# Reading the interface between a minibinder and a PqqD family protein

The target was a PqqD family protein from Actinomycetes: MSETKKPDTGTTRLQRYVSVSDVEDGMVLLDERKGRCFKLNSSGALILRALLDGLSAADVARTLVERYEVSQERAAADVAALTVELSGKGLVVV

The starting design was a minibinder of 66 residues: NEEEEAAAEVEVENENGLVPVISPRLSRASRARIRSLIRAIKSNKSKRTIRSLEKELSDYVERLAQ

In silico complex, binder last:
């Protein structure tokens, strides 16, 4: 009934036809609809895992700043870019 | 590939963070094997076995990309 729309609420979800698994240096994604497989590196895996756990893009960026000592602006851009890429390939819903 | 590490102090790049393994579509057998490995990883309780399965999955995916 009530819709709560928050600007930085973490709403990222995998498409239902996408399966994921952690691997040694990243994450493997299997897209069962298009029959493709993708691999994220360690940083990409960290970003996606956090988004799927419900963190907002801002929260994920803050984690990157703390972990890697990069600027907030760079971290935010990287989170947004990966999100756009994954959404553009049909792997996630934002 | 050092581009994953050359992204300054952030490992995430736009396209470097996501690497397509197969483009075109995977065969039914390849998809089934990847699915089976993912399932086995998720159901296993031994960290050593999980590490081995994760390596097998990663190696298989890399081989398909070659």
């Amino acid at each position: 009934m009530s819709e709560t729309k928050k600007p930085d609420t973490g709403t990222t979800r995998l498409q239902r036809y996408v399966s994921v698994s952690d691997v040694e240096d990243g994450m493997v994604l299997l897209d069962e609809r298009k029959g493709r497989c993708f691999k994220l590196n360690s940083s990409g895996a960290l970003i996606l895992r956090a988004l799927l756990d419900g963190l907002s893009a801002a929260d994920v960026a803050r984690t990157l700043v703390e972990r890697y000592e990069v600027s907030q602006e760079r971290a935010a851009a990287d989170v947004a870019a990966l999100t756009v890429e994954l959404s553009g390939k049909g792997l996630v819903v934002v | 590939n050092e581009e994953e590490e050359a992204a300054a102090e952030v490992e995430v790049e736009n396209e470097n963070g996501l690497v397509p393994v197969i483009s075109p579509r995977l065969s039914r057998a390849s998809r089934a094997r990847i699915r089976s490995l993912i399932r086995a990883i998720k159901s296993n309780k031994s960290k050593r076995t999980i590490r081995s399965l994760e390596k097998e999955l990663s190696d298989y995916v890399e081989r398909l990309a070659q």

Let's begin with the site. A binder strand and its flanking loops ran along the target from Gly35 to Asn41, making backbone hydrogen bonds. The binder's first helix reached target Ser19, Leu30 and Glu32, while its second lay over target Val23, Val28 and Lys39.

Every structure and binding effect here was computed, and none was measured. Each mutant was compared with the template, meaning the best design up to that point.

## E62D

Binder Glu62, in the second helix, formed a salt bridge with target Lys39. Shortening it to aspartate was predicted to be helpful, and this mutant became the template. Asp62 made the same salt bridge, so the contacts did not explain the gain.

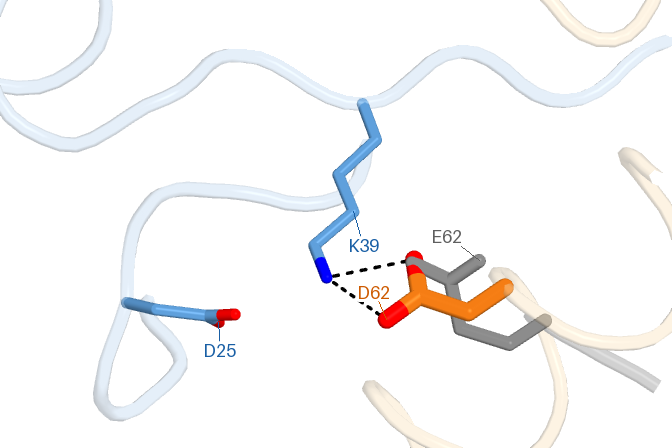
E62D beside target Asp25 and Lys39, with the old side chain in gray, the new one in orange and target residues in blue. Each close-up shows one of several predicted models, with close polar atoms joined by dashes; the text goes by what most predictions agree on, which may be fewer bonds.

## A6E

Binder Ala6 sat in a loop, without lasting contact with the target. A glutamate there came out level in the prediction, and the template stood. The new side chain found no partner either, which probably accounted for the tie.

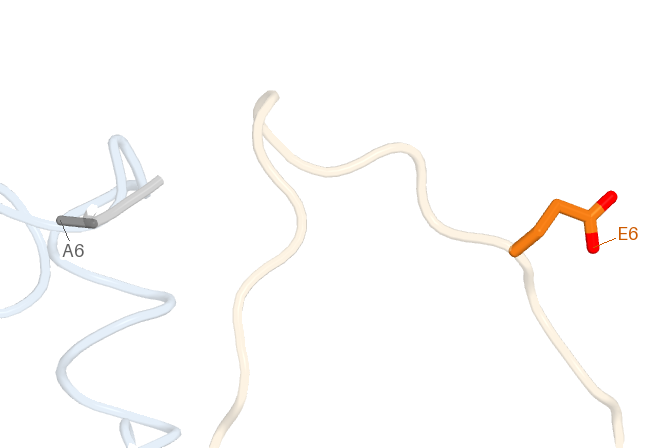
A6E, with the old binder laid onto the new pose and no target residue near enough to draw.

## L26S

In the loop after the binder's second strand, Leu26 shared a backbone hydrogen bond with target Gly35 and lay against Gly35, Arg36 and Cys37. The serine mutant was predicted to bind worse and was dropped.

Ser26 held none of those contacts, and binder Val61 left target Cys37, although binder Pro24 now met target Arg36. Notice that serine has the same backbone groups as leucine. The larger, nonpolar side chain had presumably held the loop where its hydrogen bond could form.

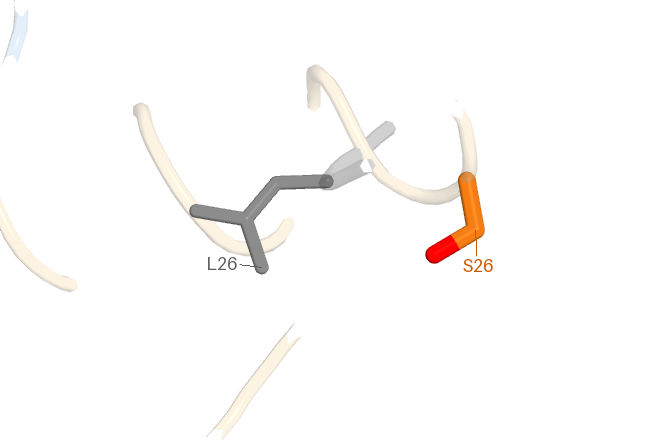
L26S, with the old binder overlaid on the new pose and no target residue in drawing range.

## E11S

Serine next replaced Glu11, a residue of the binder's first strand with no regular partner on the target. The edit was predicted to be harmless, but brought no gain and was left out. Ser11 was equally uninvolved, suggesting that this charge mattered little to the interface.

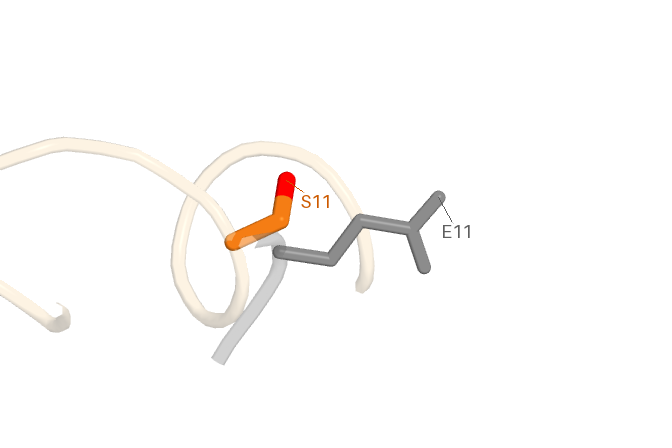
E11S, with the old binder superimposed on the new pose and no target residue close enough to show.

## E54V

Back in the second helix, binder Glu54 rested against target Asp22 and Val23. With valine in its place, the mutant came out far behind in the prediction and was set aside.

Val54 reached only target Val23, and the pose shifted. Binder Leu18 traded target Leu40 for Ile47, and binder Ile22 took over target Phe38 from binder Val21. A short side chain that branches near the backbone suits helices poorly, and here it may have disturbed how the helix sat on the target.

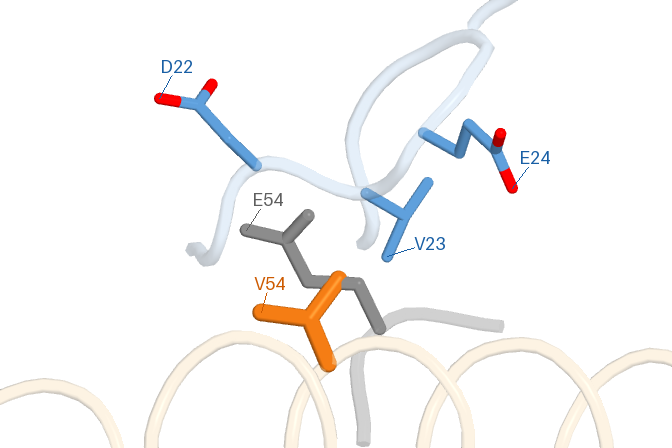
E54V with target Asp22, Val23 and Glu24.

## P24I

Pro24, in the binder's second strand, only grazed target Arg36. Changing it to isoleucine was strongly favored by the calculation, and the edit joined E62D in the template.

Ile24 made a backbone hydrogen bond with target Cys37 and nestled against it. The pose moved: binder Val19 gained target Ser43 and Gly44, binder Val21 replaced Leu18 on target Leu40, and binder Glu54 left target Asp22. Proline lacks the amide hydrogen used in strand pairing, so the gain plausibly came from an ordinary backbone together with a nonpolar side chain.

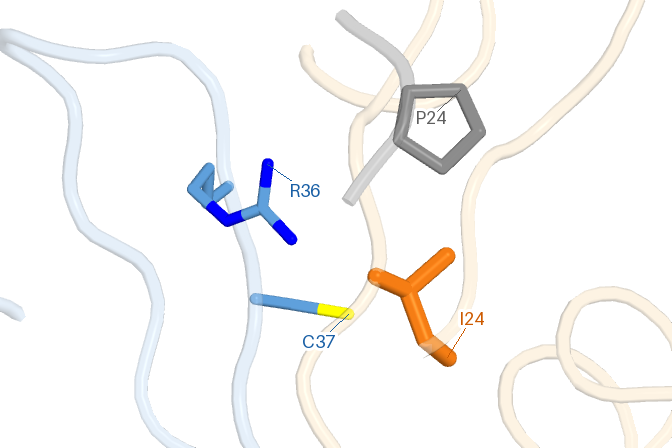
P24I near target Arg36 and Cys37, with the old binder laid onto the new pose.

## R31L

From the first helix, binder Arg31 brushed target Leu30, Glu32 and Gly35. Leucine made no real difference to the prediction and was not adopted. Leu31 settled against target Leu30 and Glu32, while binder Val19 lost target Ser43 and Gly44, so gains and losses may have cancelled.

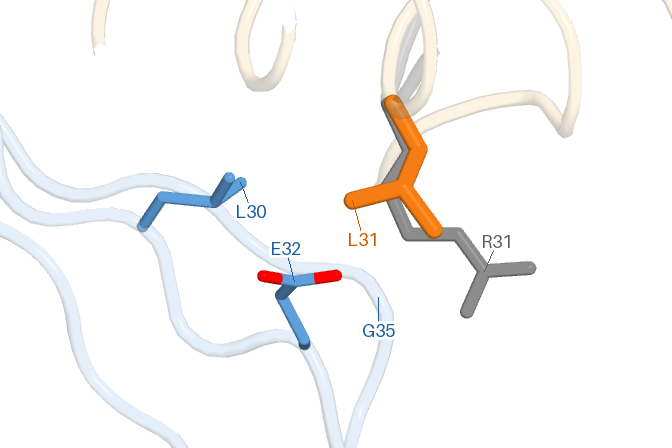
R31L with target Leu30, Glu32 and Gly35.

## I24Q

Binder Ile24 lay against target Cys37 and paired with its backbone. When glutamine took that strand position, the mutant was predicted to bind far worse, and isoleucine stayed.

Gln24 kept the hydrogen bond but lost the packing. Binder Ile22 also lost its backbone bond to target Lys39, and binder Val19 and Val21 parted from target Ser43 and Leu40, respectively. Removing proline was apparently not enough: the strand seemed to need a nonpolar side chain here to stay seated.

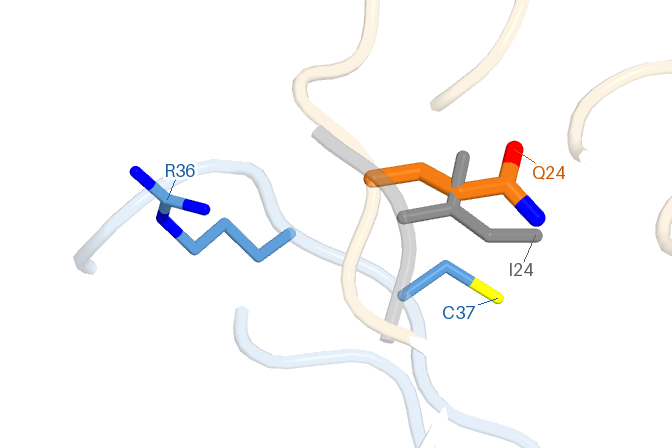
I24Q beside target Arg36 and Cys37.

## I24M

The same binder isoleucine, with its hold on target Cys37, was then changed to methionine. The calculation rated the two about equally, leaving the template unchanged. Met24 preserved both the backbone bond and the packing. Since methionine and glutamine are similar in size, the comparison pointed to nonpolar character more than exact shape.

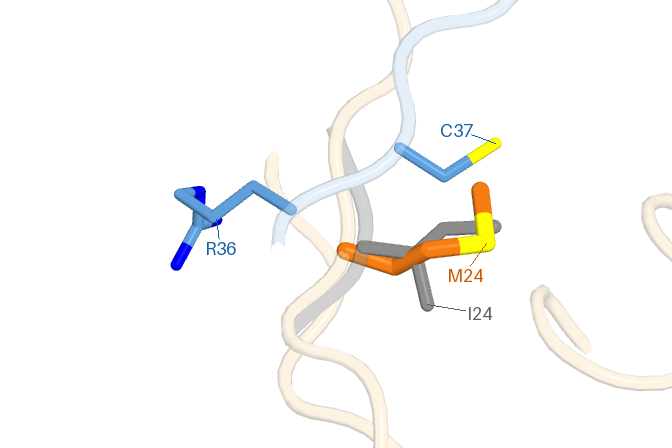
I24M beside target Arg36 and Cys37.

## I38V

Binder Ile38, in the first helix, leaned on target Ser19. Trimming it to valine was predicted to be harmful, so the edit was discarded. Val38 only skimmed target Ser19, Val20 and Ser21. Elsewhere, binder Val19 lost target Ser43 and binder Glu54 regained target Asp22. Isoleucine's extra carbon probably supplied the reach this position needed.

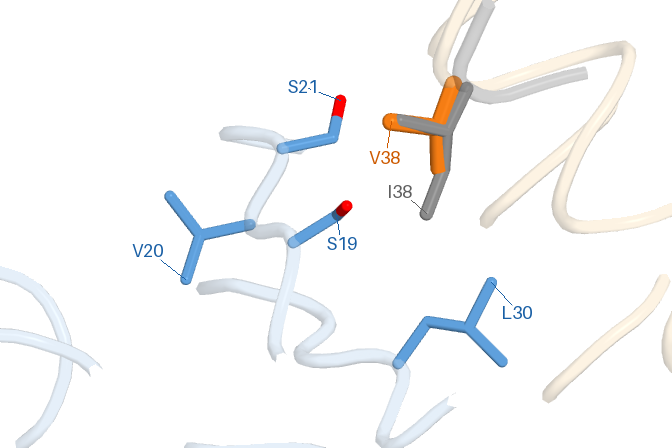
I38V with target Ser19, Val20, Ser21 and Leu30.

## S23I

Ser23, in the binder's second strand, hydrogen-bonded to target Arg36 and touched target Phe38. The isoleucine mutant came out ahead in the prediction and became the template.

Ile23 gave up the hydrogen bond and stayed on target Phe38, whose aromatic ring likely suited a larger, nonpolar neighbor. Changes elsewhere may have contributed too. Binder Leu18, Val19 and Arg31 picked up target Val70, Asp78 and Gly35, respectively. Target Asp25 lost a hydrogen bond from binder Ser58, but was no longer close to the like charge of binder Asp62.

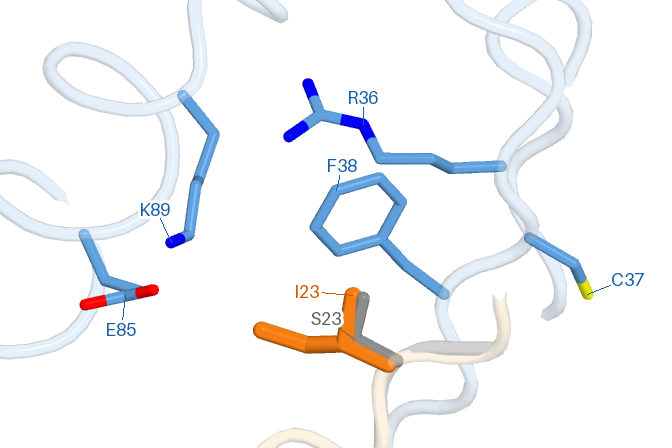
S23I with target Arg36, Cys37, Phe38, Glu85 and Lys89.

## R35G

Binder Arg35 extended from the first helix to lie against target Glu32 in a salt bridge. Glycine, which removed the whole side chain, was predicted to be harmless, though it was not carried forward. Gly35 had only glancing contact with target Leu30 and Glu32. The bridge apparently added little, as is common for charge pairs exposed to water.

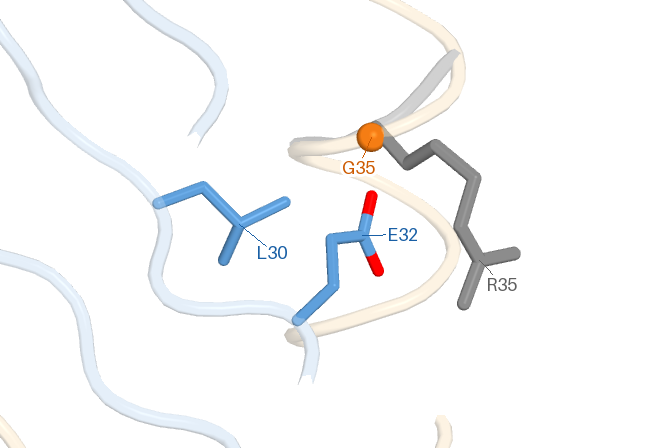
R35G near target Leu30 and Glu32.

## L18A

In the loop before the second strand, binder Leu18 touched target Val70 and Asp78, and its backbone hydrogen-bonded to target Asn41 and Asp78. The alanine mutant was predicted to bind about as well, and the template kept leucine.

Ala18 retained only the bond to target Asn41, a residue that binder Pro20 no longer touched. Meanwhile, binder Val21 gained target Glu85 and binder Ile23 gained target Lys89, perhaps making up the difference.

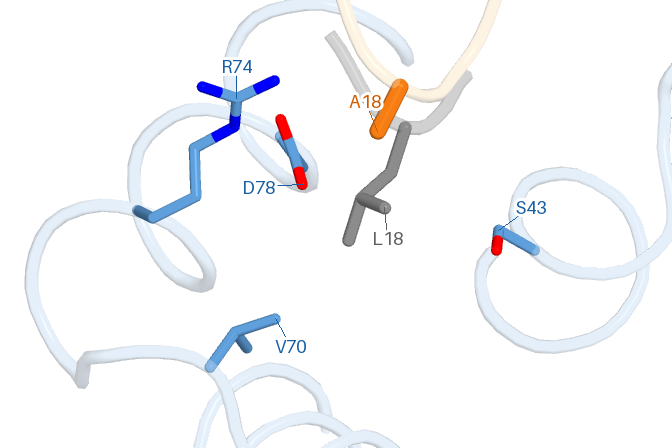
L18A with target Ser43, Val70, Arg74 and Asp78.

## I34F

Ile34, in the binder's first helix, covered target Leu30 and Cys37. Phenylalanine there was disfavored by the calculation and went no further. The ring kept both partners and added target Val28, and binder Ile38 reached target Leu30, but binder Asp62 lost its salt bridge. Why didn't the added contacts help? Possibly the ring was too bulky to let the helices sit as before.

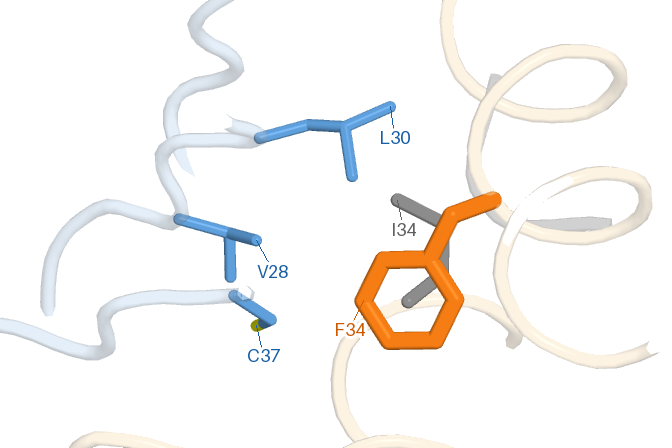
I34F with target Val28, Leu30 and Cys37.

## L18Y

Now return to binder Leu18, whose target partners were Asn41, Val70 and Asp78. Tyrosine put the mutant behind in the prediction, so leucine remained. Tyr18 still touched target Asp78, but lost Val70 and the backbone hydrogen bonds. Given that alanine was tolerated, the likely trouble was a large ring pushing the loop out of position.

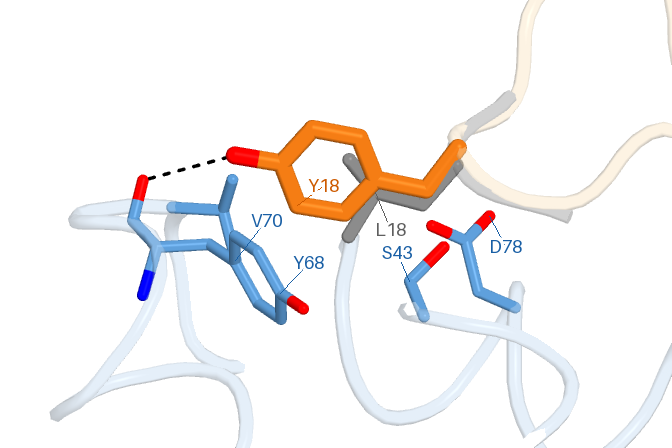
L18Y with target Ser43, Tyr68, Val70 and Asp78.

## E54K

In this template, binder Glu54 touched only target Val23. Reversing its charge with lysine was neutral in the prediction, and the edit was not kept. Lys54 lay against target Asp22 instead. Although the template had changed since E54V, this suggested that valine's problem had been shape more than the missing negative charge.

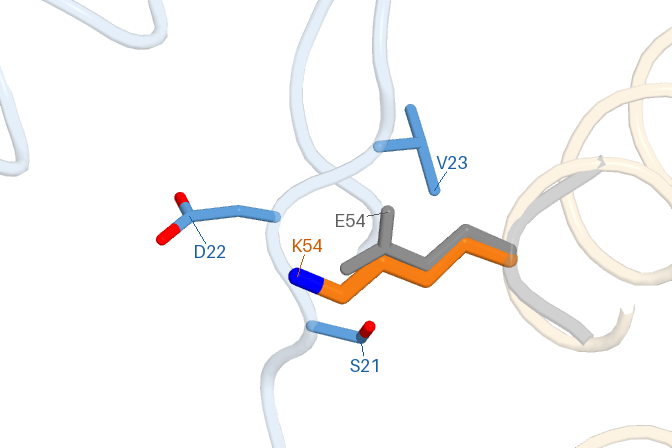
E54K with target Ser21, Asp22 and Val23.

## D62Q

Binder Asp62, still bridged to target Lys39, was changed to uncharged glutamine. The calculation showed no clear preference, and aspartate stayed. Gln62 had no persistent target contact, and binder Val61 left target Lys39, while binder Ser58 regained its hydrogen bond to target Asp25. The salt bridge thus looked dispensable, and aspartate's earlier advantage over glutamate remained unexplained.

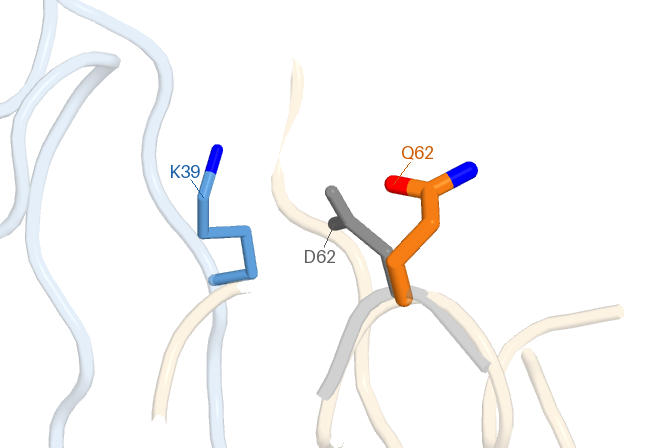
D62Q beside target Lys39.

## V21F

Val21, in the binder's second strand, sat against target Phe38 and Leu40. Enlarging it to phenylalanine was predicted to be harmful, and the template held.

Phe21 kept those partners and added target Leu82 and Glu85. However, binder Glu13 left target Glu85, and binder Leu18 lost both target Val70 and its backbone bond to target Asp78. The ring seemed to find room at the expense of the neighboring loop.

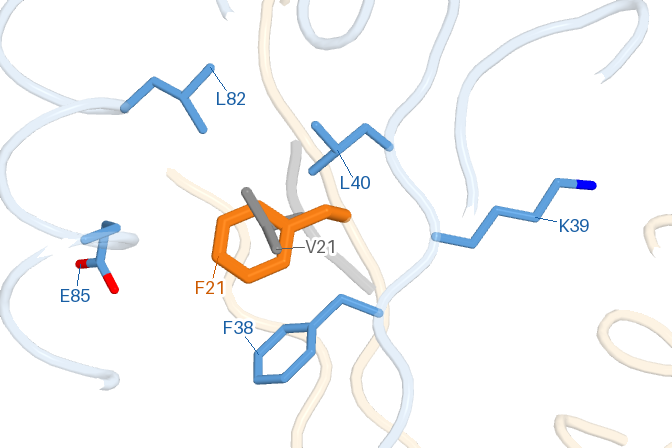
V21F with target Phe38, Lys39, Leu40, Leu82 and Glu85.

## S23I+P24I+E62D

The best design overall carried S23I+P24I+E62D. It was predicted to bind far better than the starting design, and its interface was modelled with confidence.

Its sequence was: NEEEEAAAEVEVENENGLVPVIIIRLSRASRARIRSLIRAIKSNKSKRTIRSLEKELSDYVDRLAQ

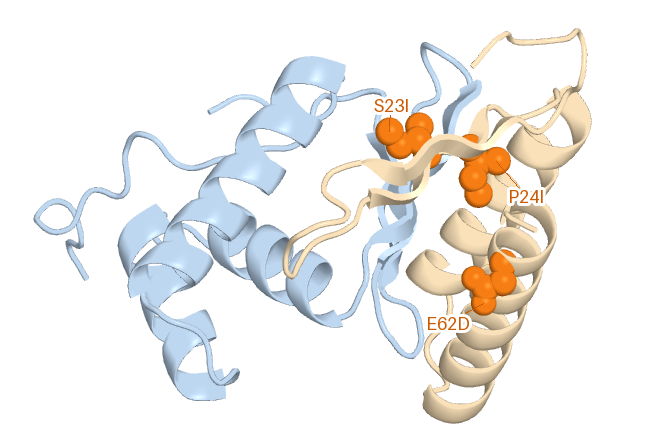
The whole final complex, with the target in pale blue, the binder in pale orange and the side chains that differ from the start as orange spheres.

So what did this target want from a binder? Above all, the predictions favored a strand that paired with the backbone of target Cys37 and Lys39 and carried nonpolar side chains. That meant isoleucine at binder position 23, against target Phe38, and isoleucine or methionine at 24, against target Cys37. Just beyond the strand, they favored leucine at 26, beside target Gly35.

Around that strand, fit seemed to matter more than bulk. The calculation preferred binder Val21 and Ile34 to phenylalanine, Ile38 to valine, and leucine or alanine at 18 to tyrosine. Individual charges looked less important: binder position 54 accepted a long side chain of either sign, and the salt bridges at 35 and 62 could each be spared, although aspartate was favored over glutamate at 62.

The binder residues to avoid, on these predictions, were chiefly proline or glutamine at 24 and valine at 54, followed by serine at 26, a shortened side chain at 38, and aromatic rings at 18, 21 and 34.